Client: What surface does this binder cover on its target, the phage gp6-like head-tail connector protein from Bacilli?

The target sequence is: MEQELLIEFKNRMHISHSAEDANLLMIIKASVDDIKHKCSLATLEDNNRAIELVLERSRYVYNDSVEFFDENFRSQLTSVGLESVLGGFADETKV

The starting minibinder, 64 residues long, is: SEKEKEFDKMLKALLKYAAGVSKEQLKEIVPNLKKFLKRQGDIMTETQKTKFEAVIKKIKEMAQ

Consultant: Its first two helices cover a helical stretch of the target that runs from polar Arg74 and Ser75 to hydrophobic Leu82, Val85, Leu86 and Phe89, plus a neighbouring patch around Cys39. All structures and binding outcomes here are computed, with no experiment behind them. Each step mutates the working design, meaning the best binder so far.

Client: The first step changes tyrosine 17 to glutamine, glycine 20 to threonine and phenylalanine 36 to tyrosine. The tyrosine lies against target Cys39, Ser40, Gly81, Leu82 and Val85, the glycine grazes His37, and the phenylalanine meets Leu86 and Phe89. Would this variant lose grip?

Consultant: Yes, its predicted grip loosens greatly. It has no reliable placement on the target, and the blame cannot be divided among the mutations.

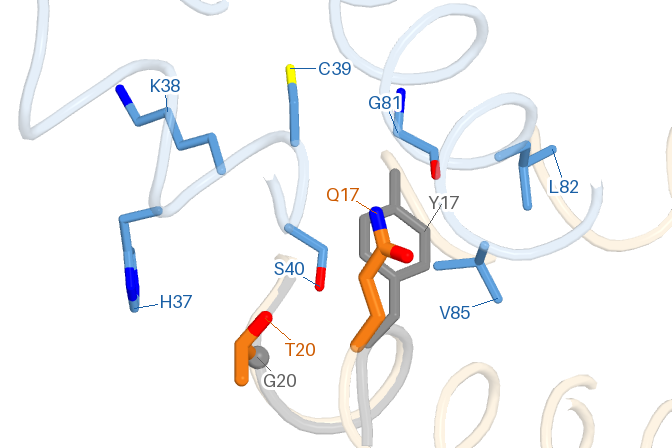
Tyrosine 17 to glutamine and glycine 20 to threonine, overlaid on the earlier pose near target His37 and Leu82, with old side chains gray, new ones orange and target residues blue. These views use one predicted model apiece and draw its polar contacts as dashes; the text goes by what most predictions agree on, which may be fewer bonds.

Client: What follows from changing valine 21 to phenylalanine, glutamate 28 to valine and arginine 39 to methionine? The original valine brushes target Lys38, the glutamate touches Arg74 and hydrogen-bonds to Ser75, and the arginine meets Val95.

Consultant: Predicted binding becomes weaker. Losing the glutamate's polar contacts may contribute, but the complex is too uncertain to tell.

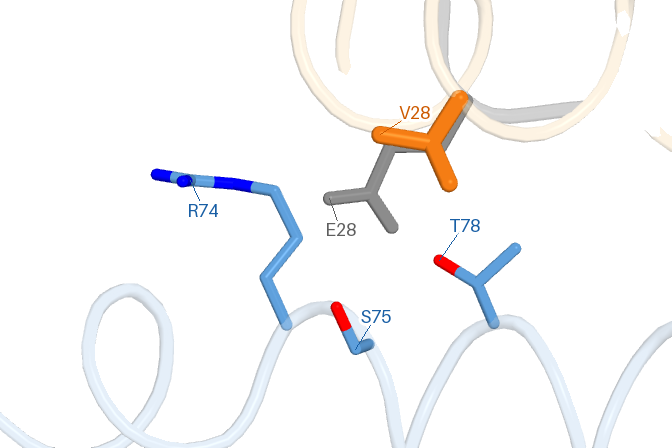
Glutamate 28 to valine, overlaid on the earlier pose near target Arg74 and Ser75.

Client: Does changing only tyrosine 17 to asparagine, in its niche between target Cys39 and Leu82, impair binding?

Consultant: Yes, modelled binding is impaired, and no dependable pose emerges. A short polar amide probably cannot replace the ring's broad contact.

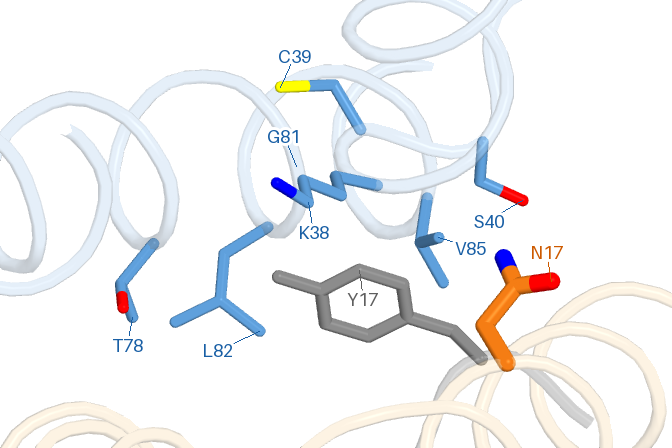
Tyrosine 17 to asparagine, overlaid on the earlier pose near target Cys39, Leu82 and Val85.

Client: Take phenylalanine 7 to methionine, tyrosine 17 to histidine and isoleucine 29 to alanine. The originals touch target Phe89, that same niche and Leu82, respectively. Would binding remain the same?

Consultant: No, it is expected to decrease, with the binder's position unresolved. Histidine may be too small and polar for the niche, though the other mutations could also matter.

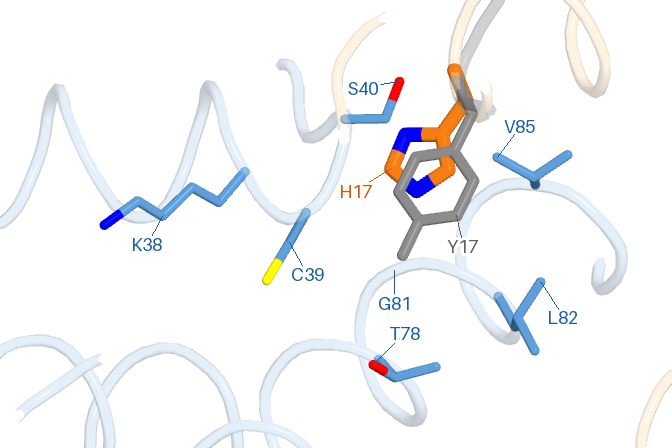
Tyrosine 17 to histidine, overlaid on the earlier pose near target Cys39, Gly81 and Leu82.

Client: Does changing tyrosine 17 to tryptophan, again between target Cys39 and Leu82, sacrifice strength?

Consultant: No, predicted strength improves greatly, and this becomes the working design. The tryptophan hydrogen-bonds to the backbone of target Lys38 and rests against Ser40, Thr78, Gly81, Leu82 and Val85. Its larger ring probably fills the niche better while offering an NH to the backbone.

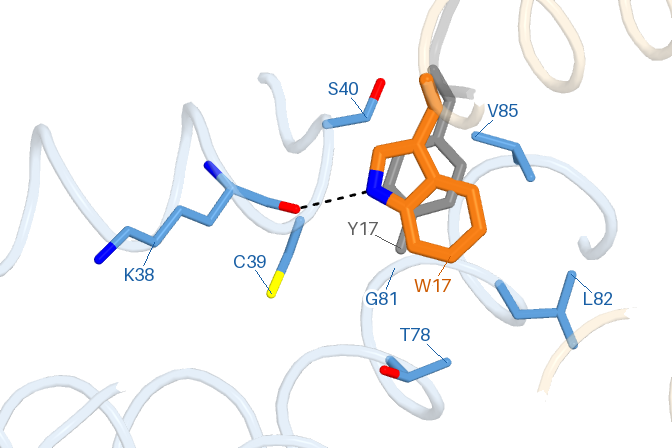
Tyrosine 17 to tryptophan among target Lys38, Ser40, Thr78, Leu82 and Val85.

Client: Next come glutamate 24 to arginine, isoleucine 29 to leucine and glutamine 40 to lysine. The glutamate touches target Arg74, the isoleucine now meets Thr78, and the glutamine skims Phe89, Ala90 and Thr93. Does this help or hurt?

Consultant: Neither; the prediction is about level, so the working design stays. The arginine forms a salt bridge with target Glu71 but sits near positive Arg74. The leucine touches target Thr78 and Leu82, and the lysine Phe89 and Ala90. Contacts lost elsewhere may offset any gains.

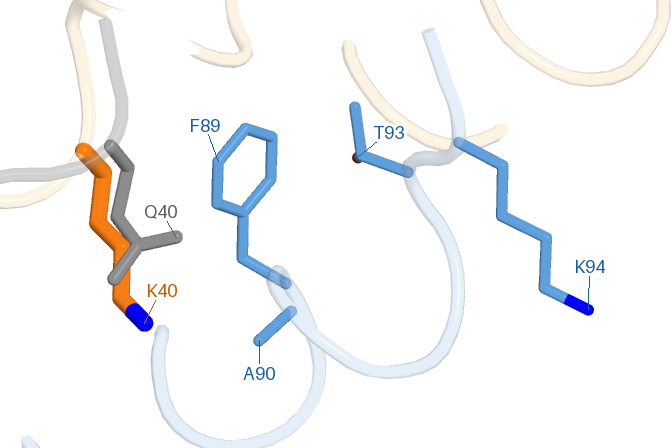
Glutamine 40 to lysine beside target Phe89, Ala90, Thr93 and Lys94.

Client: Consider methionine 10 to alanine, glutamine 25 to threonine and arginine 39 to tryptophan. The methionine contacts target Leu86 and Phe89, the glutamine touches Arg74 and hydrogen-bonds to Thr78, and the arginine currently lacks a steady partner. Would the grip loosen?

Consultant: Yes, the modelled grip loosens sharply. The alanine reaches only target Leu86, the threonine hydrogen-bonds to Arg74, and the tryptophan meets Lys94. The lost contacts with target Phe89 and Thr78 plausibly outweigh the new ones.

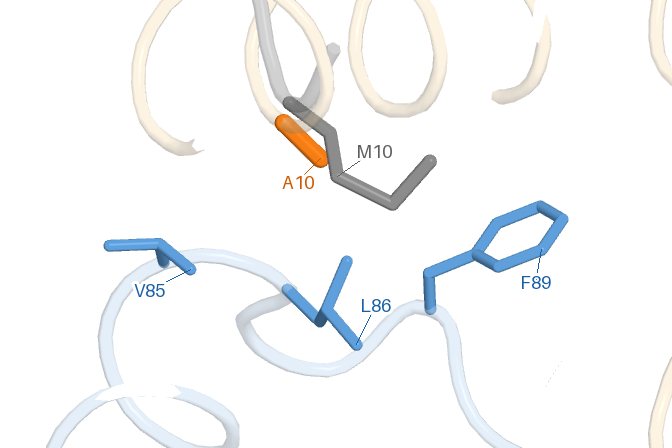
Methionine 10 to alanine opposite target Val85, Leu86 and Phe89.

Client: What is the consequence of phenylalanine 7 to leucine, methionine 10 to serine and glutamate 24 to asparagine? The first two share target Phe89, the methionine also touches Leu86, and the glutamate meets Arg74.

Consultant: Computed binding becomes much weaker. The leucine still touches target Phe89, but the serine keeps only Leu86, and the asparagine hardly reaches Arg74. Binder Ile43 also leaves target Phe89, so thinner coverage of that ring is a likely cause.

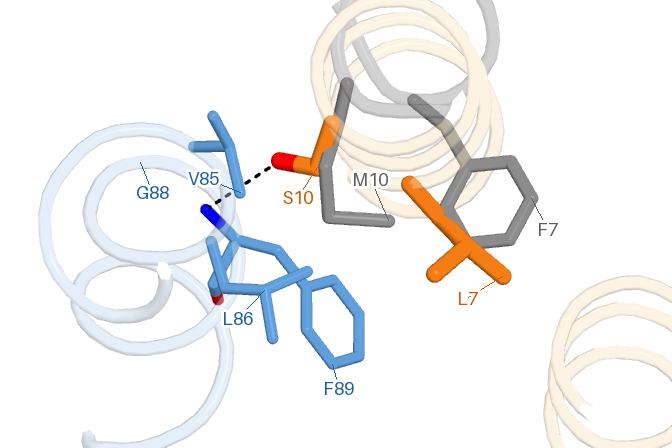
Methionine 10 to serine and phenylalanine 7 to leucine near target Leu86 and Phe89.

Client: Is binding impaired by serine 22 to alanine, isoleucine 43 to phenylalanine and phenylalanine 52 to arginine? The isoleucine leans on target Phe89, while the serine and phenylalanine only graze Arg74 and Leu86, respectively.

Consultant: Yes, predicted binding is severely impaired, leaving no trustworthy contacts to explain why. A charge replacing an aromatic ring in the third helix might disturb the binder's fold, but that is conjecture.

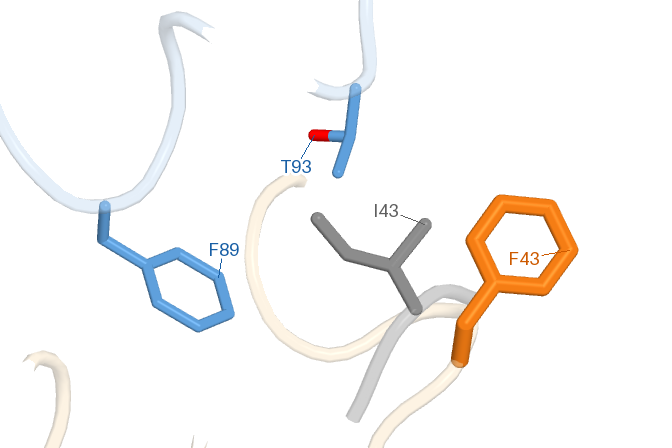
Isoleucine 43 to phenylalanine, overlaid on the earlier pose near target Phe89 and Thr93.

Client: Suppose the differences are glutamate 24 to proline, glutamate 28 to isoleucine and methionine 44 to tyrosine. In order, the originals touch target Arg74, hydrogen-bond to Ser75 and rest on Phe89. Would binding stay the same?

Consultant: No, it is predicted to decrease. The proline touches target Arg74, the isoleucine meets Arg74 and Thr78, and the tyrosine hydrogen-bonds to Phe89's backbone. Giving up the bond to target Ser75 and some packing around Phe89 may be the cost.

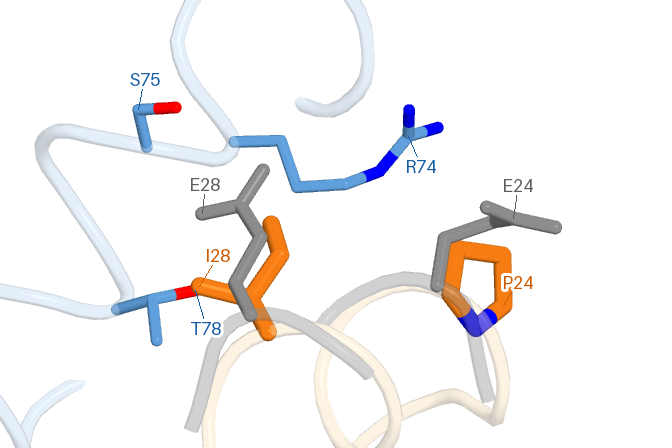
Glutamate 28 to isoleucine and glutamate 24 to proline near target Arg74, Ser75 and Thr78.

Client: Now take asparagine 32 to glutamine, phenylalanine 36 to leucine and glutamine 40 to lysine. The asparagine contacts target Leu82, the phenylalanine covers Leu86 and Phe89, and the original glutamine skims Phe89, Ala90 and Thr93. Is strength sacrificed?

Consultant: No, computed strength improves, and all three join the working design. The new glutamine keeps target Leu82, while the leucine touches Leu86, Phe89 and Ala90. The lysine hydrogen-bonds to the backbone of target Phe89, Asp91 and Lys94, and binder Arg39 now engages target Ala90 and Glu92.

Lysine's charged tip suits exposed backbone oxygens. Yet the same mutation brings no net gain in its earlier combination, so its usefulness may depend on its neighbours.

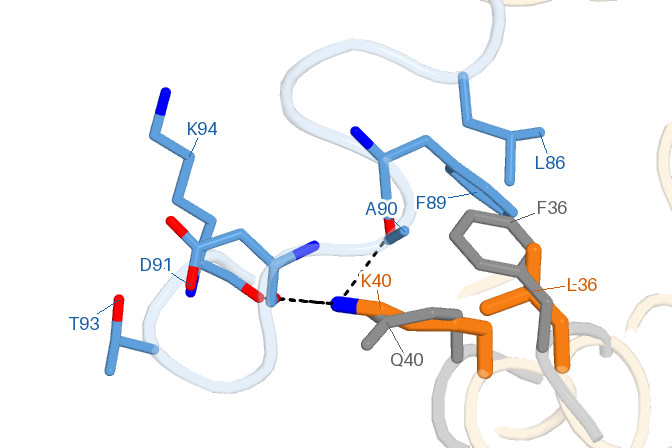
Glutamine 40 to lysine and phenylalanine 36 to leucine near target Leu86, Phe89, Asp91 and Lys94.

Client: Does methionine 10 to alanine impair binding by itself? The methionine still spans target Leu86 and Phe89.

Consultant: Yes, modelled binding suffers. The alanine keeps target Leu86 but loses Phe89, suggesting that this position needs a long hydrophobic side chain.

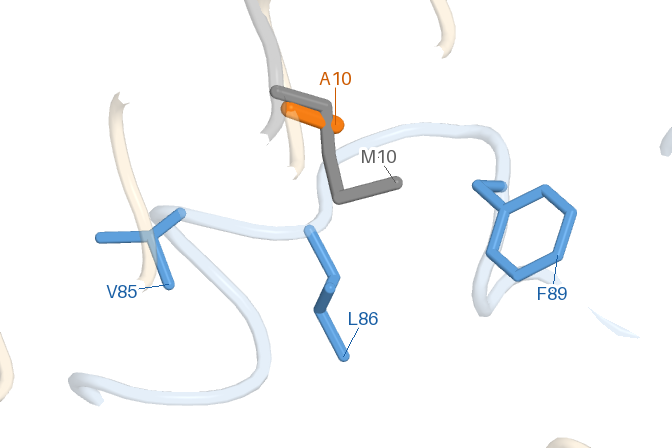
Methionine 10 to alanine beside target Leu86 and Phe89.

Client: Would the binder lose grip with glutamate 24 to aspartate, isoleucine 29 to alanine and lysine 35 to arginine? The glutamate touches target Arg74, the isoleucine is back on Leu82, and the lysine has no consistent contact.

Consultant: Yes, a much looser grip is predicted. The aspartate retains target Arg74, the alanine scarcely reaches Thr78 or Leu82, and the arginine finds no steady partner. Binder Gln25 also loses its bond to target Thr78. Lost bulk at binder position 29 is a plausible cause, though not isolated here.

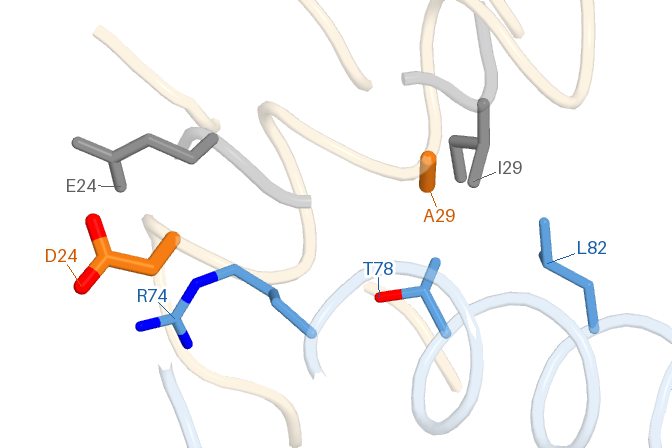
Isoleucine 29 to alanine and glutamate 24 to aspartate near target Arg74, Thr78 and Leu82.

Client: What does changing alanine 13 to leucine do? The alanine sits against target Val85.

Consultant: Predicted binding is essentially unchanged, so the alanine stays. The leucine also touches just target Val85, and its extra bulk apparently adds little.

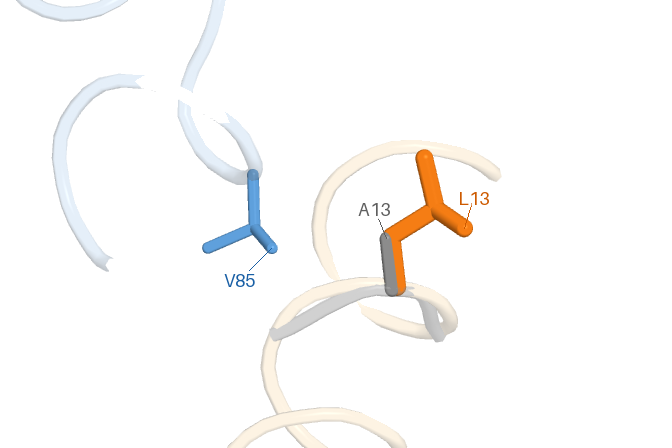
Alanine 13 to leucine beside target Val85.

Client: Does changing glutamine 25 to phenylalanine impair binding? The glutamine lies against target Arg74 and Thr78, hydrogen-bonding to the latter.

Consultant: Yes, computed binding is badly impaired. The ring meets target Asp70 and Leu77 instead, and binder Glu28 loses its bond to target Ser75. A rigid, nonpolar group probably disrupts this polar patch.

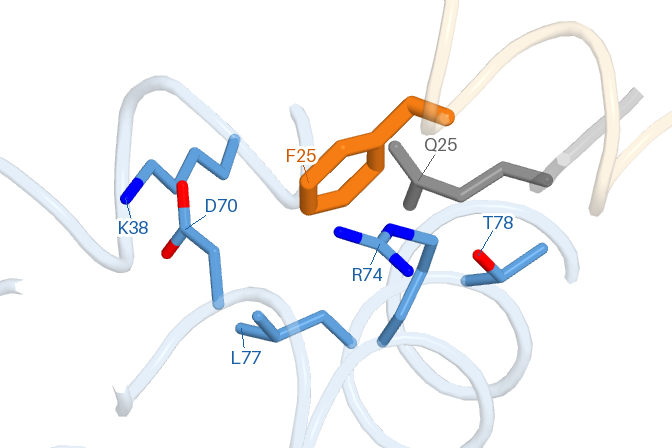
Glutamine 25 to phenylalanine among target Asp70, Arg74, Leu77 and Thr78.

Client: With methionine 10 to alanine, isoleucine 29 to alanine and methionine 44 to glutamine, would binding hold steady? The first touches target Leu86 and Phe89, the second Leu82, and the third Phe89.

Consultant: No, it is expected to fall steeply. Both alanines keep those partners, but the glutamine has no stable contact, and binder Leu36 loses target Leu86 and Phe89. Together, the mutations probably leave too little hydrophobic bulk.

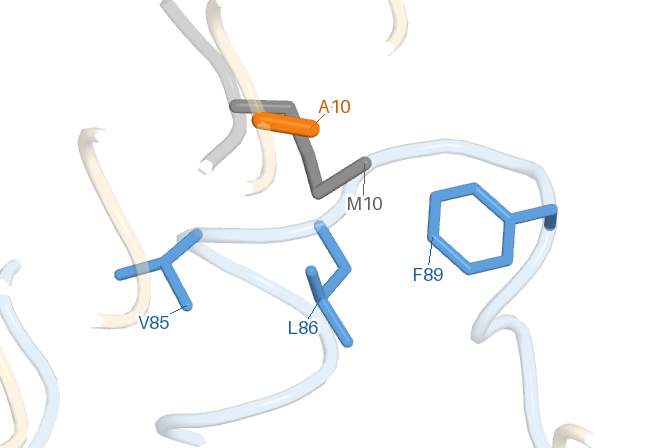
Methionine 10 to alanine facing target Val85, Leu86 and Phe89.

Client: Does changing glutamine 25 to methionine, at the position beside target Arg74 and bonded to Thr78, sacrifice strength?

Consultant: Yes, predicted strength drops. The methionine touches target Arg74, Leu77 and Thr78 without the hydrogen bond. Taken with the phenylalanine result, this suggests that glutamine's amide matters beyond the space it fills.

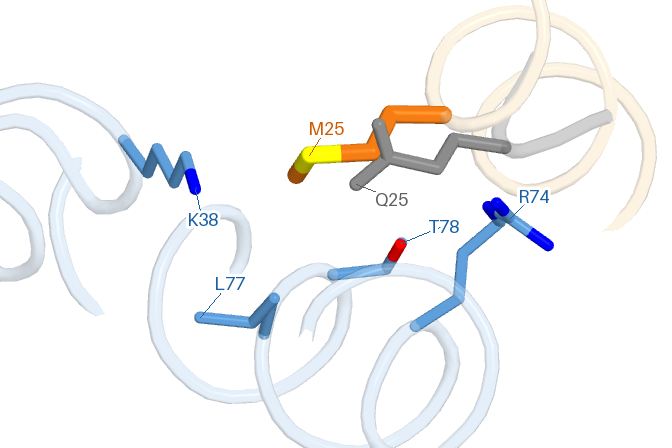
Glutamine 25 to methionine near target Arg74, Leu77 and Thr78.

Client: Does changing only glutamate 24 to aspartate help or hurt? The glutamate rests against target Arg74.

Consultant: Neither; modelled binding is about the same, and the glutamate stays. The aspartate keeps target Arg74 but lies near negative Glu71, while binder Arg39 loses a salt bridge with target Glu92. Neither shift seems to matter much.

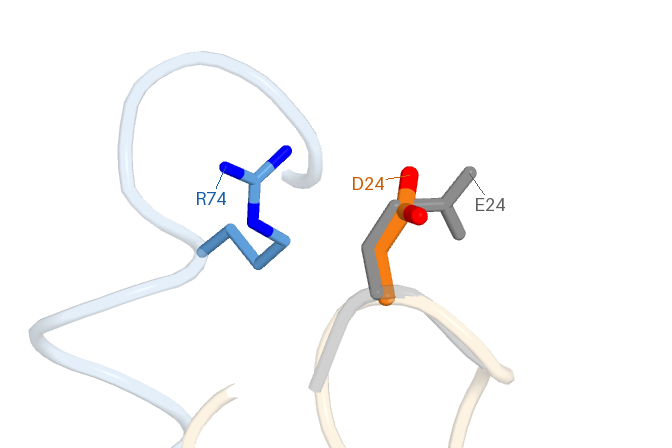
Glutamate 24 to aspartate beside target Arg74.

Client: Which design is best overall?

Consultant: The one carrying tyrosine 17 to tryptophan, asparagine 32 to glutamine, phenylalanine 36 to leucine and glutamine 40 to lysine. It is predicted to bind far better than the start, with a confidently modelled interface.

Its sequence is: SEKEKEFDKMLKALLKWAAGVSKEQLKEIVPQLKKLLKRKGDIMTETQKTKFEAVIKKIKEMAQ

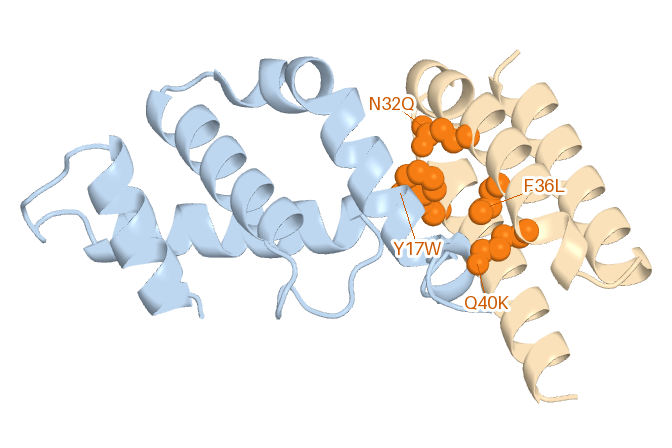
The whole final complex, with the target pale blue, the binder pale orange and side chains that differ from the start as orange spheres.

Client: So what does this target want from a binder?

Consultant: The predictions favor a large aromatic at binder position 17, best of all tryptophan, which reaches both target Leu82 and the backbone of Lys38. They also favor a long hydrophobic side chain like binder Met10 over target Leu86 and Phe89, and a hydrogen-bonding one like binder Gln25 at target Thr78. Single mutations support each of these.

Combined mutations give less certain support to binder Glu28 near target Arg74 and Ser75, a sizeable aliphatic residue at binder position 29, and hydrophobic cover for target Phe89. Binder Gln32, Leu36 and Lys40 are favored as a set, with the lysine reaching the backbone of the target's terminal loop. Binder positions 13 and 24 tolerate some change without gain.

The predictions argue against smaller polar residues at binder position 17, nonpolar replacements at 25, and trimming the side chains that cover the target's hydrophobic stretch down to alanine or serine.